# Tuning a helical minibinder against a plant A/B barrel protein

The target was a stress-response A/B barrel domain-containing protein from Asteroideae, possibly just one domain of it.

Target sequence: MGEVKHILVAKFKDGTSQQQIDDLIKGYANLVNQIEPMKSFQWGKDVSIENMHQGFTHVFESTFETIEGIATYVSHPVHVEFATLFLGHLDKVLIVDYKPTSVDP

Starting binder, 76 residues: SERERIKEELLADLREIADIIAEIVRKKPLSPEEKREYYKRPVKYYGLSIGRILDDEELIQEVVDEVERDLERLLQ

Computed backbone of the complex, before any changes:
């Protein structure tokens, strides 16, 4: 019915190789194929010019239809395995879930 | 008590997830301290997730601490 964005902002631990990061990102993206409530995935590196990134380097965005869908995703066995691998490589992480709201100008 | 019953339910749930976490971490060529740094965050993440309907951060932290001690013993 609605749309919920799951935003994960991260900095990888020093010493995490680019190949490890690339593999983790591929695994993250592939969750779309394995976990039904997860509808889409995209990511990017910080390109801000204000220097207020606070050391975070990567942003990961997933789309769900409901908060219940996120709860199903979080507890899914495939997600448990992936999150264990992924979170273990992070120096810090911030997770925000929000429902997009449009405002007419 | 009700708090003790709730705590035991949370422990059982988190321990099931922790068994999966332990198996993944055991396979990594890491020292015991490196393994601890690797599993702490997912254990906390899942503890918060399992306890999300409870408004009791202290209880959740107690559960997380116990499961971390379990993993420390298992992964020495």
């Amino acid at each position: 019915m609605g749309e919920v964005k799951h935003i994960l902002v991260a900095k990888f631990k020093d010493g995490t190789s680019q190949q490890q990061i690339d593999d983790l990102i591929k695994g993250y993206a592939n969750l779309v194929n394995q976990i039904e409530p997860m509808k889409s995935f995209q990511w990017g590196k910080d390109v801000s010019i204000e220097n207020m990134h606070q050391g975070f380097t990567h942003v990961f965005e997933s789309t769900f239809e409901t908060i219940e869908g996120i709860a199903t995703y979080v507890s899914h066995p495939v997600h448990v395995e992936f999150a264990t691998l992924f979170l273990g490589h992070l120096d810090k992480v911030l997770i925000v879930d929000y429902k997009p709201t449009s405002v007419d100008p | 008590s009700e708090r003790e019953r709730i705590k035991e339910e949370l422990l059982a749930d988190l321990r099931e997830i922790a068994d999966i976490i332990a198996e993944i971490v055991r396979k990594k060529p890491l020292s015991p301290e490196e393994k601890r740094e690797y599993y702490k965050r997912p254990v906390k993440y899942y503890g918060l997730s399992i306890g999300r309907i409870l408004d009791d951060e202290e209880l959740i932290q107690e559960v997380v601490d116990e499961v971390e001690r379990d993993l420390e013993r298992l992964l020495q």

The binder laid two helices across a largely helical stretch of the target. From its first helix, I17 and I20 rested on target V80, I21 on T84, and I24 on E81, T84 and L85.

On the binder's second helix, Y38 covered target G88 and hydrogen-bonded to H89, while R41 lay along target L87 and L90 and bonded to the backbone of L90 and D91. Binder P42 met target T84 and L87, and binder Y45 met V74, H79 and L87. Binder Y46 sat against target V74 and V80, with hydrogen bonds to H79 and the V74 backbone.

All structures and effects on binding described here came from a structure prediction model, not from laboratory tests. Each round made replacements in the best design so far and was compared with it.

## Round 1: D13E and Y46F

With D13E and Y46F, predicted affinity was essentially unchanged, and neither was kept. Binder position 13 had no consistent target contact either way. Removing the hydroxyl at 46 cost the hydrogen bonds, but the ring lay against target V74, H79, V80 and A83, suggesting that nonpolar packing could stand in for them.

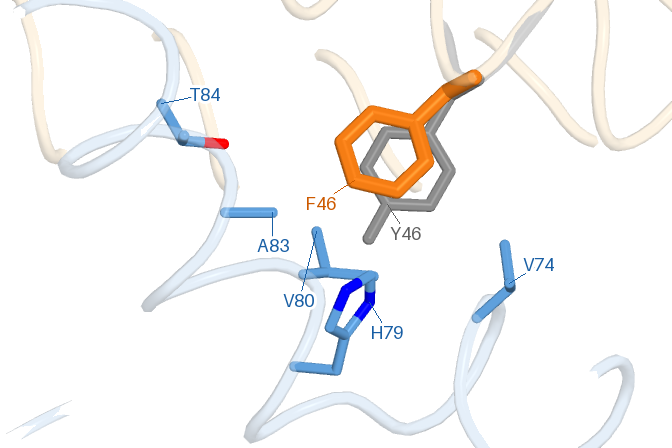
Y46F beside target V74, H79, V80 and A83, with the old side chain gray, the new one orange and target residues blue. Each close-up shows one of several predicted models, with close polar atoms joined by dashes; the text goes by what most predictions agree on, which may be fewer bonds.

## Round 2: D13E and Y38F

Pairing D13E with Y38F was predicted to destabilize the complex severely. The model could not place the binder reliably. Phenylalanine cannot make the original hydrogen bond to target H89, which may have mattered in this design, though Y38F was not tested alone.

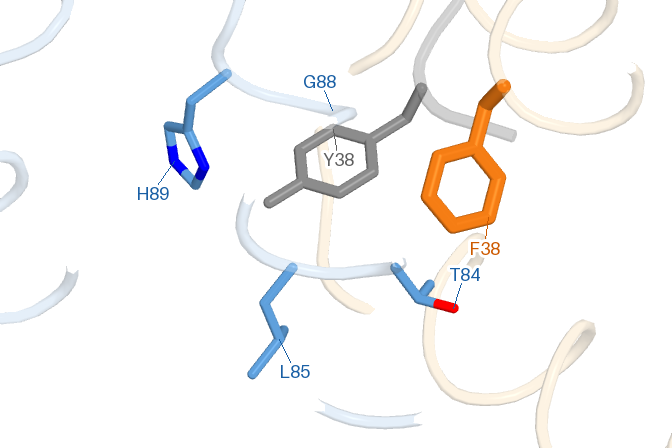
Y38F laid onto the earlier design's pose, near target G88 and H89.

## Round 3: A18I and I50R

The variant carrying A18I and I50R was predicted to bind far worse. Its placement was uncertain, and since neither original residue consistently touched the target, the contacts offered no explanation.

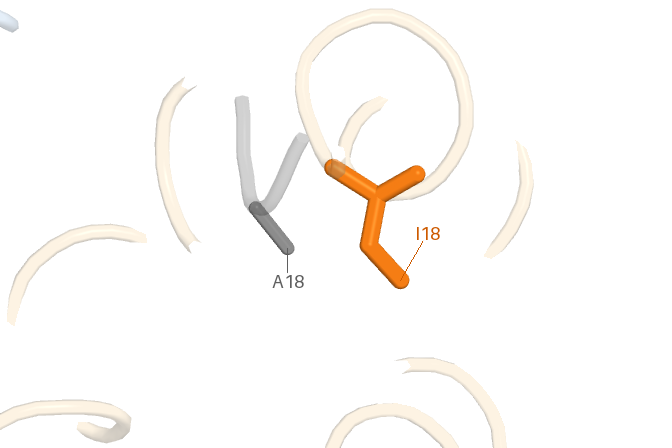
A18I laid onto the earlier design's pose, with no target residue close enough to draw.

## Round 4: P42V

P42V alone was computed to be unfavorable. Valine stayed on target T84 but lacked proline's contact with L87, and binder R41 also slipped off L87. Binder Y38 gained a bond to the target T84 backbone and Y46 reached A83, apparently too little compensation in this setting.

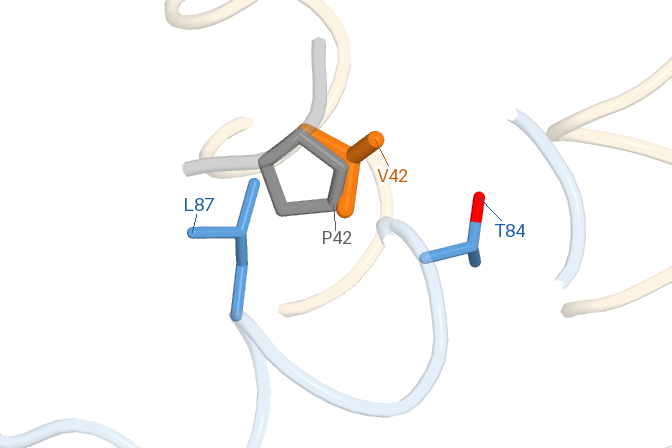
P42V next to target T84 and L87.

## Round 5: I24L

After I24L, predicted affinity decreased sharply. No dependable binding arrangement emerged. Leucine weighs the same as isoleucine but branches farther from the backbone, so the surface formed by target E81, T84 and L85 appeared sensitive to shape.

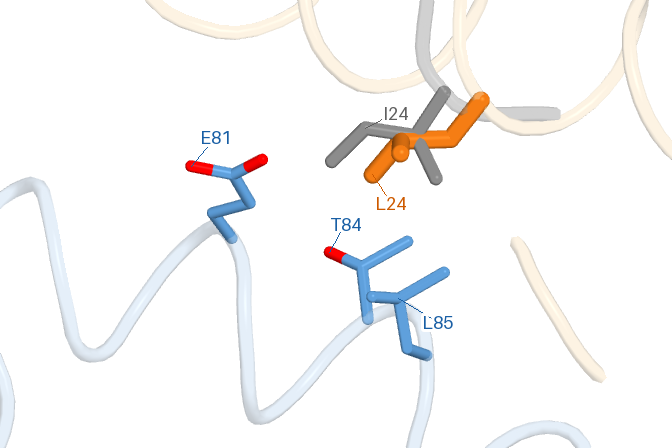
I24L laid onto the earlier design's pose, facing target E81, T84 and L85.

## Round 6: I24N and Y45L

Under I24N and Y45L, the modelled interface deteriorated badly. The binder's position became unreliable. Asparagine put a polar amide where isoleucine had touched target L85, while leucine removed the ring that had spanned target V74, H79 and L87. Either could have been responsible.

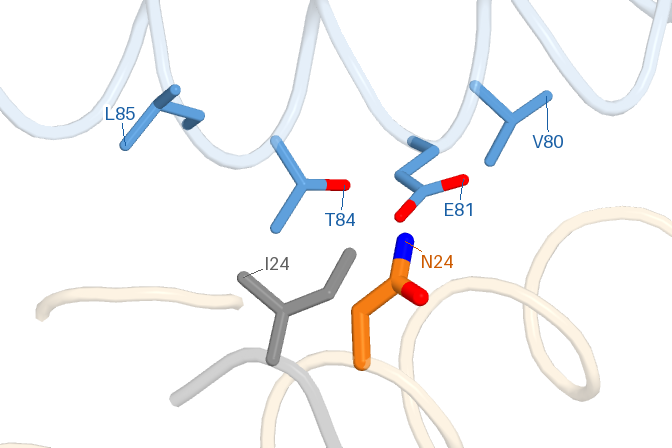
I24N near target V80, E81, T84 and L85.

## Round 7: E37R and P42E

E37R with P42E was computed to be highly unfavorable. The model found no convincing fit. Binder E37 had grazed target K13, so arginine may have introduced repulsion, and glutamate at 42 would have brought a charge against the target's nonpolar L87.

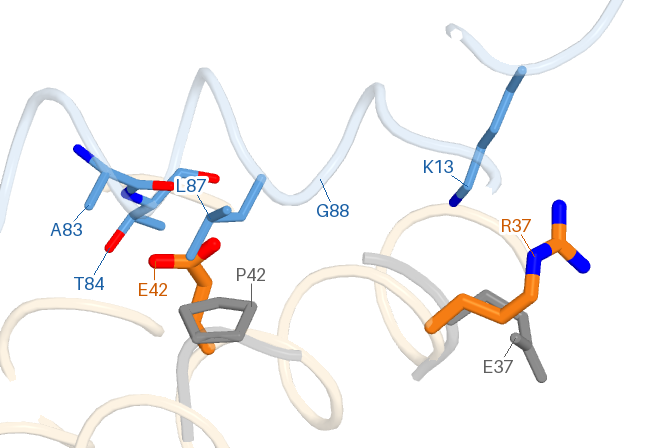
P42E and E37R laid onto the earlier design's pose, with target K13, T84 and L87.

## Round 8: R41N and P42L

The combination of R41N and P42L was predicted to bind worse. Its docking was too uncertain to read contacts from. Asparagine was probably too short to reproduce arginine's bonds to the backbone of target L90 and D91, and leucine added bulk near target T84.

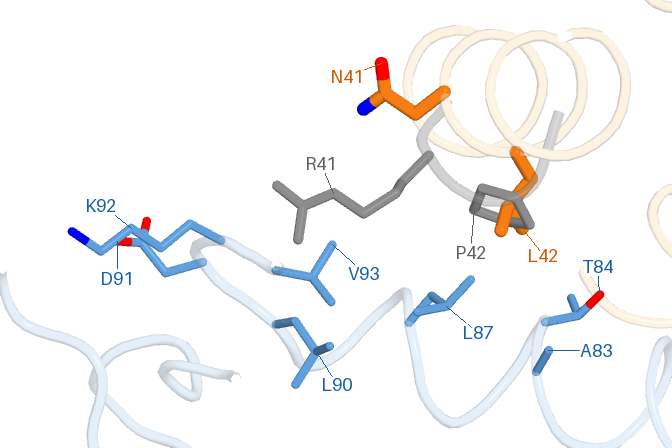
R41N and P42L beside target T84, L87, L90 and D91.

## Round 9: I21L and R41W

Predicted affinity fell steeply with I21L and R41W. Again the binder had no trustworthy placement. Leucine reshaped the side chain facing target T84, and tryptophan exchanged a flexible hydrogen-bond donor for a rigid ring system. Their effects could not be separated.

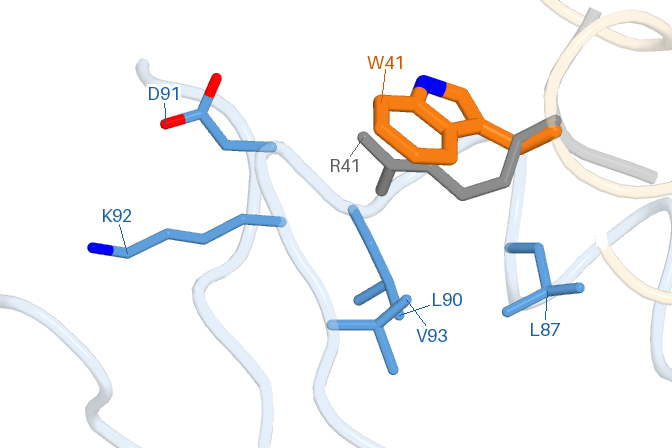
R41W near target L87, L90 and D91.

## Round 10: I24V and Y46F

I24V and Y46F together were predicted to stabilize the complex, and this became the best design so far. Valine kept target E81 and T84 while letting go of L85, and F46 traded hydrogen bonds for packing as in round 1. Binder I20 now reached target E81, and binder Y38 reached L85.

Valine retains isoleucine's branch close to the backbone with one carbon fewer, which may have let the helix settle more snugly. Round 1 hinted that Y46F was not enough by itself, but I24V was never isolated.

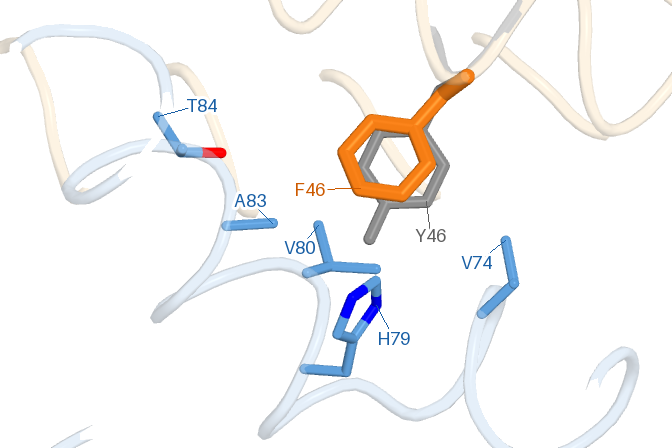
Y46F among target V74, H79, V80 and A83.

## Round 11: I20V and V24I

The modelled interface deteriorated with I20V and V24I. Binder I20 had bridged target P77, V80 and E81, whereas valine reached only V80. Isoleucine at 24 added no new partners. The shorter reach at 20 was a plausible cause, though the reversion at 24 may have contributed.

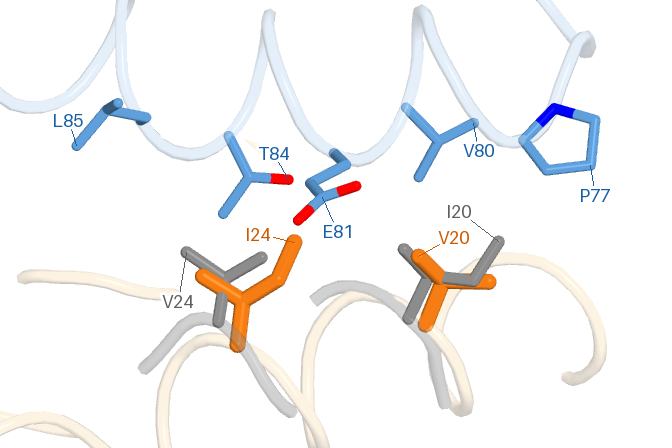
V24I and I20V against target P77, V80, E81 and T84.

## Round 12: V24R

On its own, V24R was predicted to destabilize the complex greatly. No reliable arrangement remained. Although target E81 offered an opposite charge, a long arginine seemed ill suited to a spot that had accommodated compact, branched side chains.

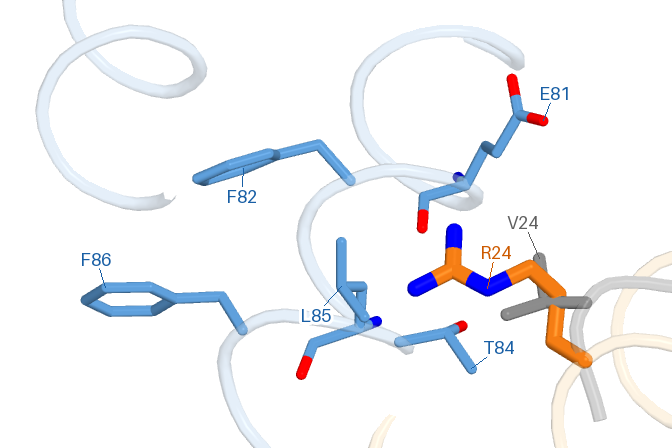
V24R laid onto the earlier design's pose, near target E81, T84 and L85.

## Round 13: I21Y and R41Q

Introducing I21Y and R41Q gave a design predicted to bind much worse. The model was unsure where it sat. Tyrosine may have crowded target T84, while the shorter, neutral glutamine may have missed the backbone of target L87, L90 and D91, which arginine had bonded to.

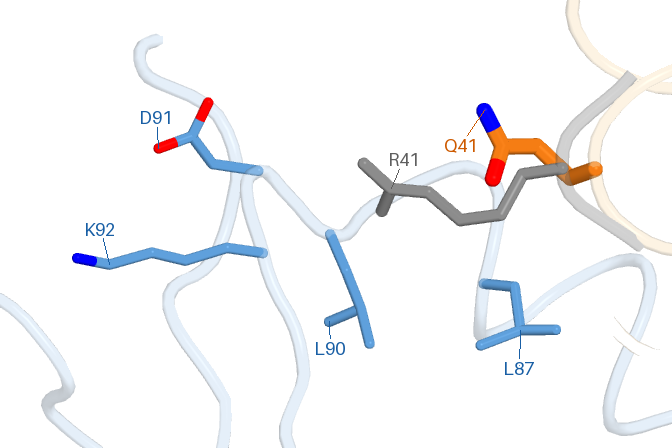
R41Q laid onto the earlier design's pose, beside target L87, L90 and D91.

## Round 14: K28M

Predicted affinity increased with K28M, which was carried forward. This binder loop position only brushed target L85 before and after, and binder Y38 lost a bond to the L85 backbone, so the contacts did not account for the gain. An uncharged methionine may simply be a better neighbor for leucine.

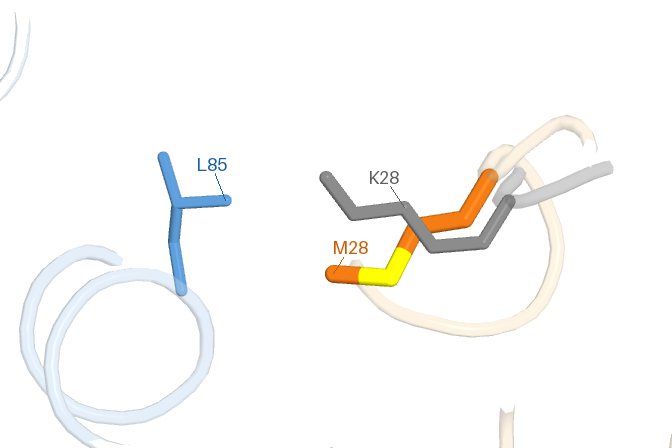
K28M near target L85.

## Round 15: V24I and R41Y

V24I plus R41Y was computed to be strongly unfavorable. Position 24 still touched target E81 and T84. Tyrosine at 41 lay on target V93, giving up arginine's packing on L87 and its bonds to the L87 and L90 backbone. That exchange was the more visible change, but it was not isolated from V24I.

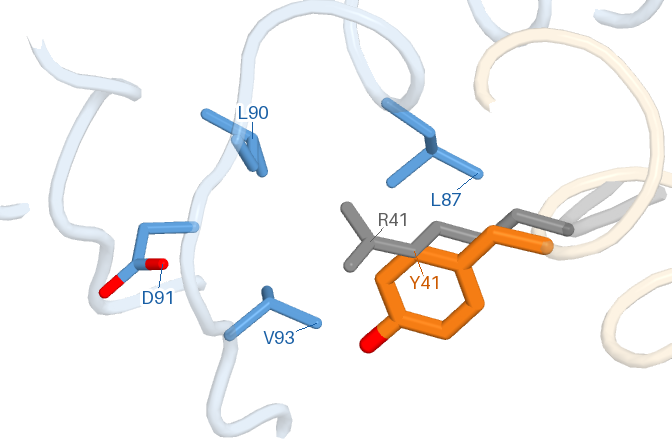
R41Y with target L87, L90, D91 and V93.

## Round 16: P42V and Y45F

With P42V and Y45F, the modelled interface improved, and both were kept. V42 stayed on target T84, and F45 held target L87 while leaving H79. Binder I17 gained target S75, V24 gained L85, and Y38 bonded to the T84 backbone. Binder R41 lost its hold on target L87 and L90.

P42V alone had been computed to be unfavorable in round 4, so its effect probably depended on Y45F or the replacements adopted since. The scattered contact changes suggested that the binder had shifted its seating.

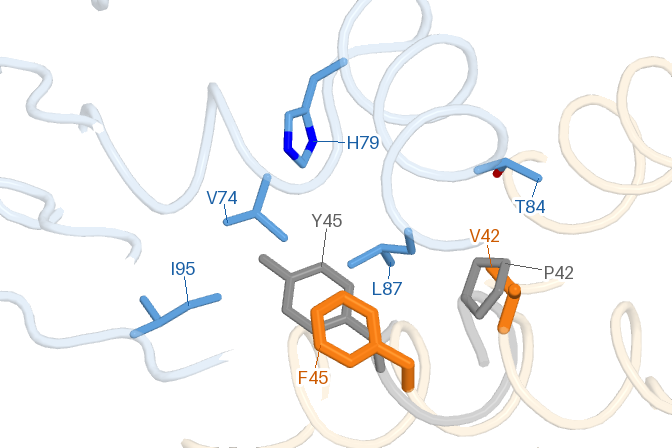
Y45F and P42V beside target H79, T84 and L87.

## Round 17: I21K and F46W

I21K combined with F46W brought a large decrease in predicted affinity. The binder could not be positioned with confidence. Tryptophan may have overfilled the space between target V74, H79 and V80, and lysine placed a charge where isoleucine had skimmed target V80 and T84.

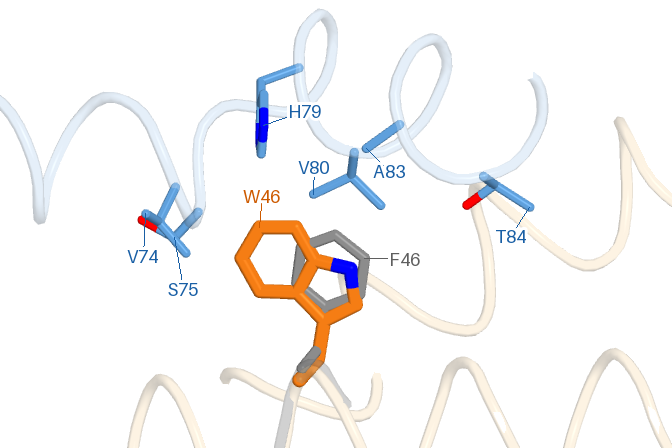
F46W laid onto the earlier design's pose, among target V74, H79 and V80.

## Round 18: D13E and Y38F

This time D13E and Y38F were computed to be roughly neutral, and they were not adopted. Binder E13 only grazed target S75. F38 gave up hydrogen bonds to the backbone of target T84 and G88 but packed against T84, L87 and G88. The contrast with round 2 suggested that the revised interface relied less on this hydroxyl.

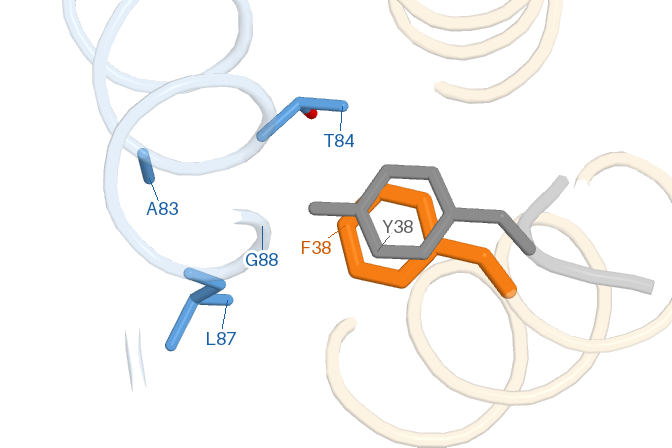
Y38F against target T84, L87 and G88.

## Round 19: I17A and R52K

I17A with R52K was predicted to bind worse and was dropped. Alanine kept target V80 but lost S75, while binder I21 moved onto V80. Position 52 had no consistent target contact either way, making the smaller side chain at 17 the likelier cause.

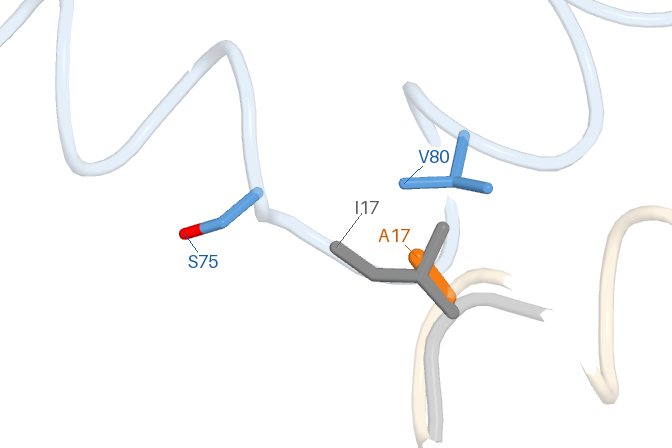
I17A near target S75 and V80.

## The final design

The best design overall came from round 16 and carried I24V, K28M, P42V, Y45F and Y46F. It was predicted to bind far better than the start, with a confidently modelled interface.

Final sequence: SERERIKEELLADLREIADIIAEVVRKMPLSPEEKREYYKRVVKFFGLSIGRILDDEELIQEVVDEVERDLERLLQ

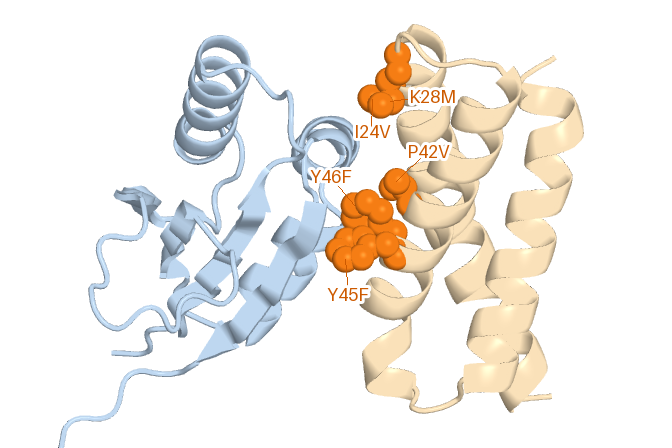
The whole final complex, with the target pale blue, the binder pale orange and side chains that differ from the start as orange spheres.

## What this target wants

The predictions favor mostly nonpolar coverage of the target's helical surface from V74 to G88. On the binder's first helix, that means isoleucines at 17 and 20 flanking target V80, and a compact, branched residue at 24, preferably valine, against target E81, T84 and L85. Methionine is favored over lysine at loop position 28.

On the second helix, they favor an aromatic ring at 38 over target L87 and G88, valine at 42 on target T84 in the company of phenylalanine at 45 on L87, and phenylalanine at 46 against target V74, H79 and V80. The hydroxyl at 38 appeared dispensable only in the final setting.

The predictions argue against leucine or arginine at binder position 24. More tentatively, because the evidence came from paired replacements, they discourage shrinking 17 or 20, adding charge at 21 or 42, and enlarging 46 to tryptophan. I21 and R41 are best left alone: neither was a main contact in the final complex, but every variant that replaced either was predicted to bind worse.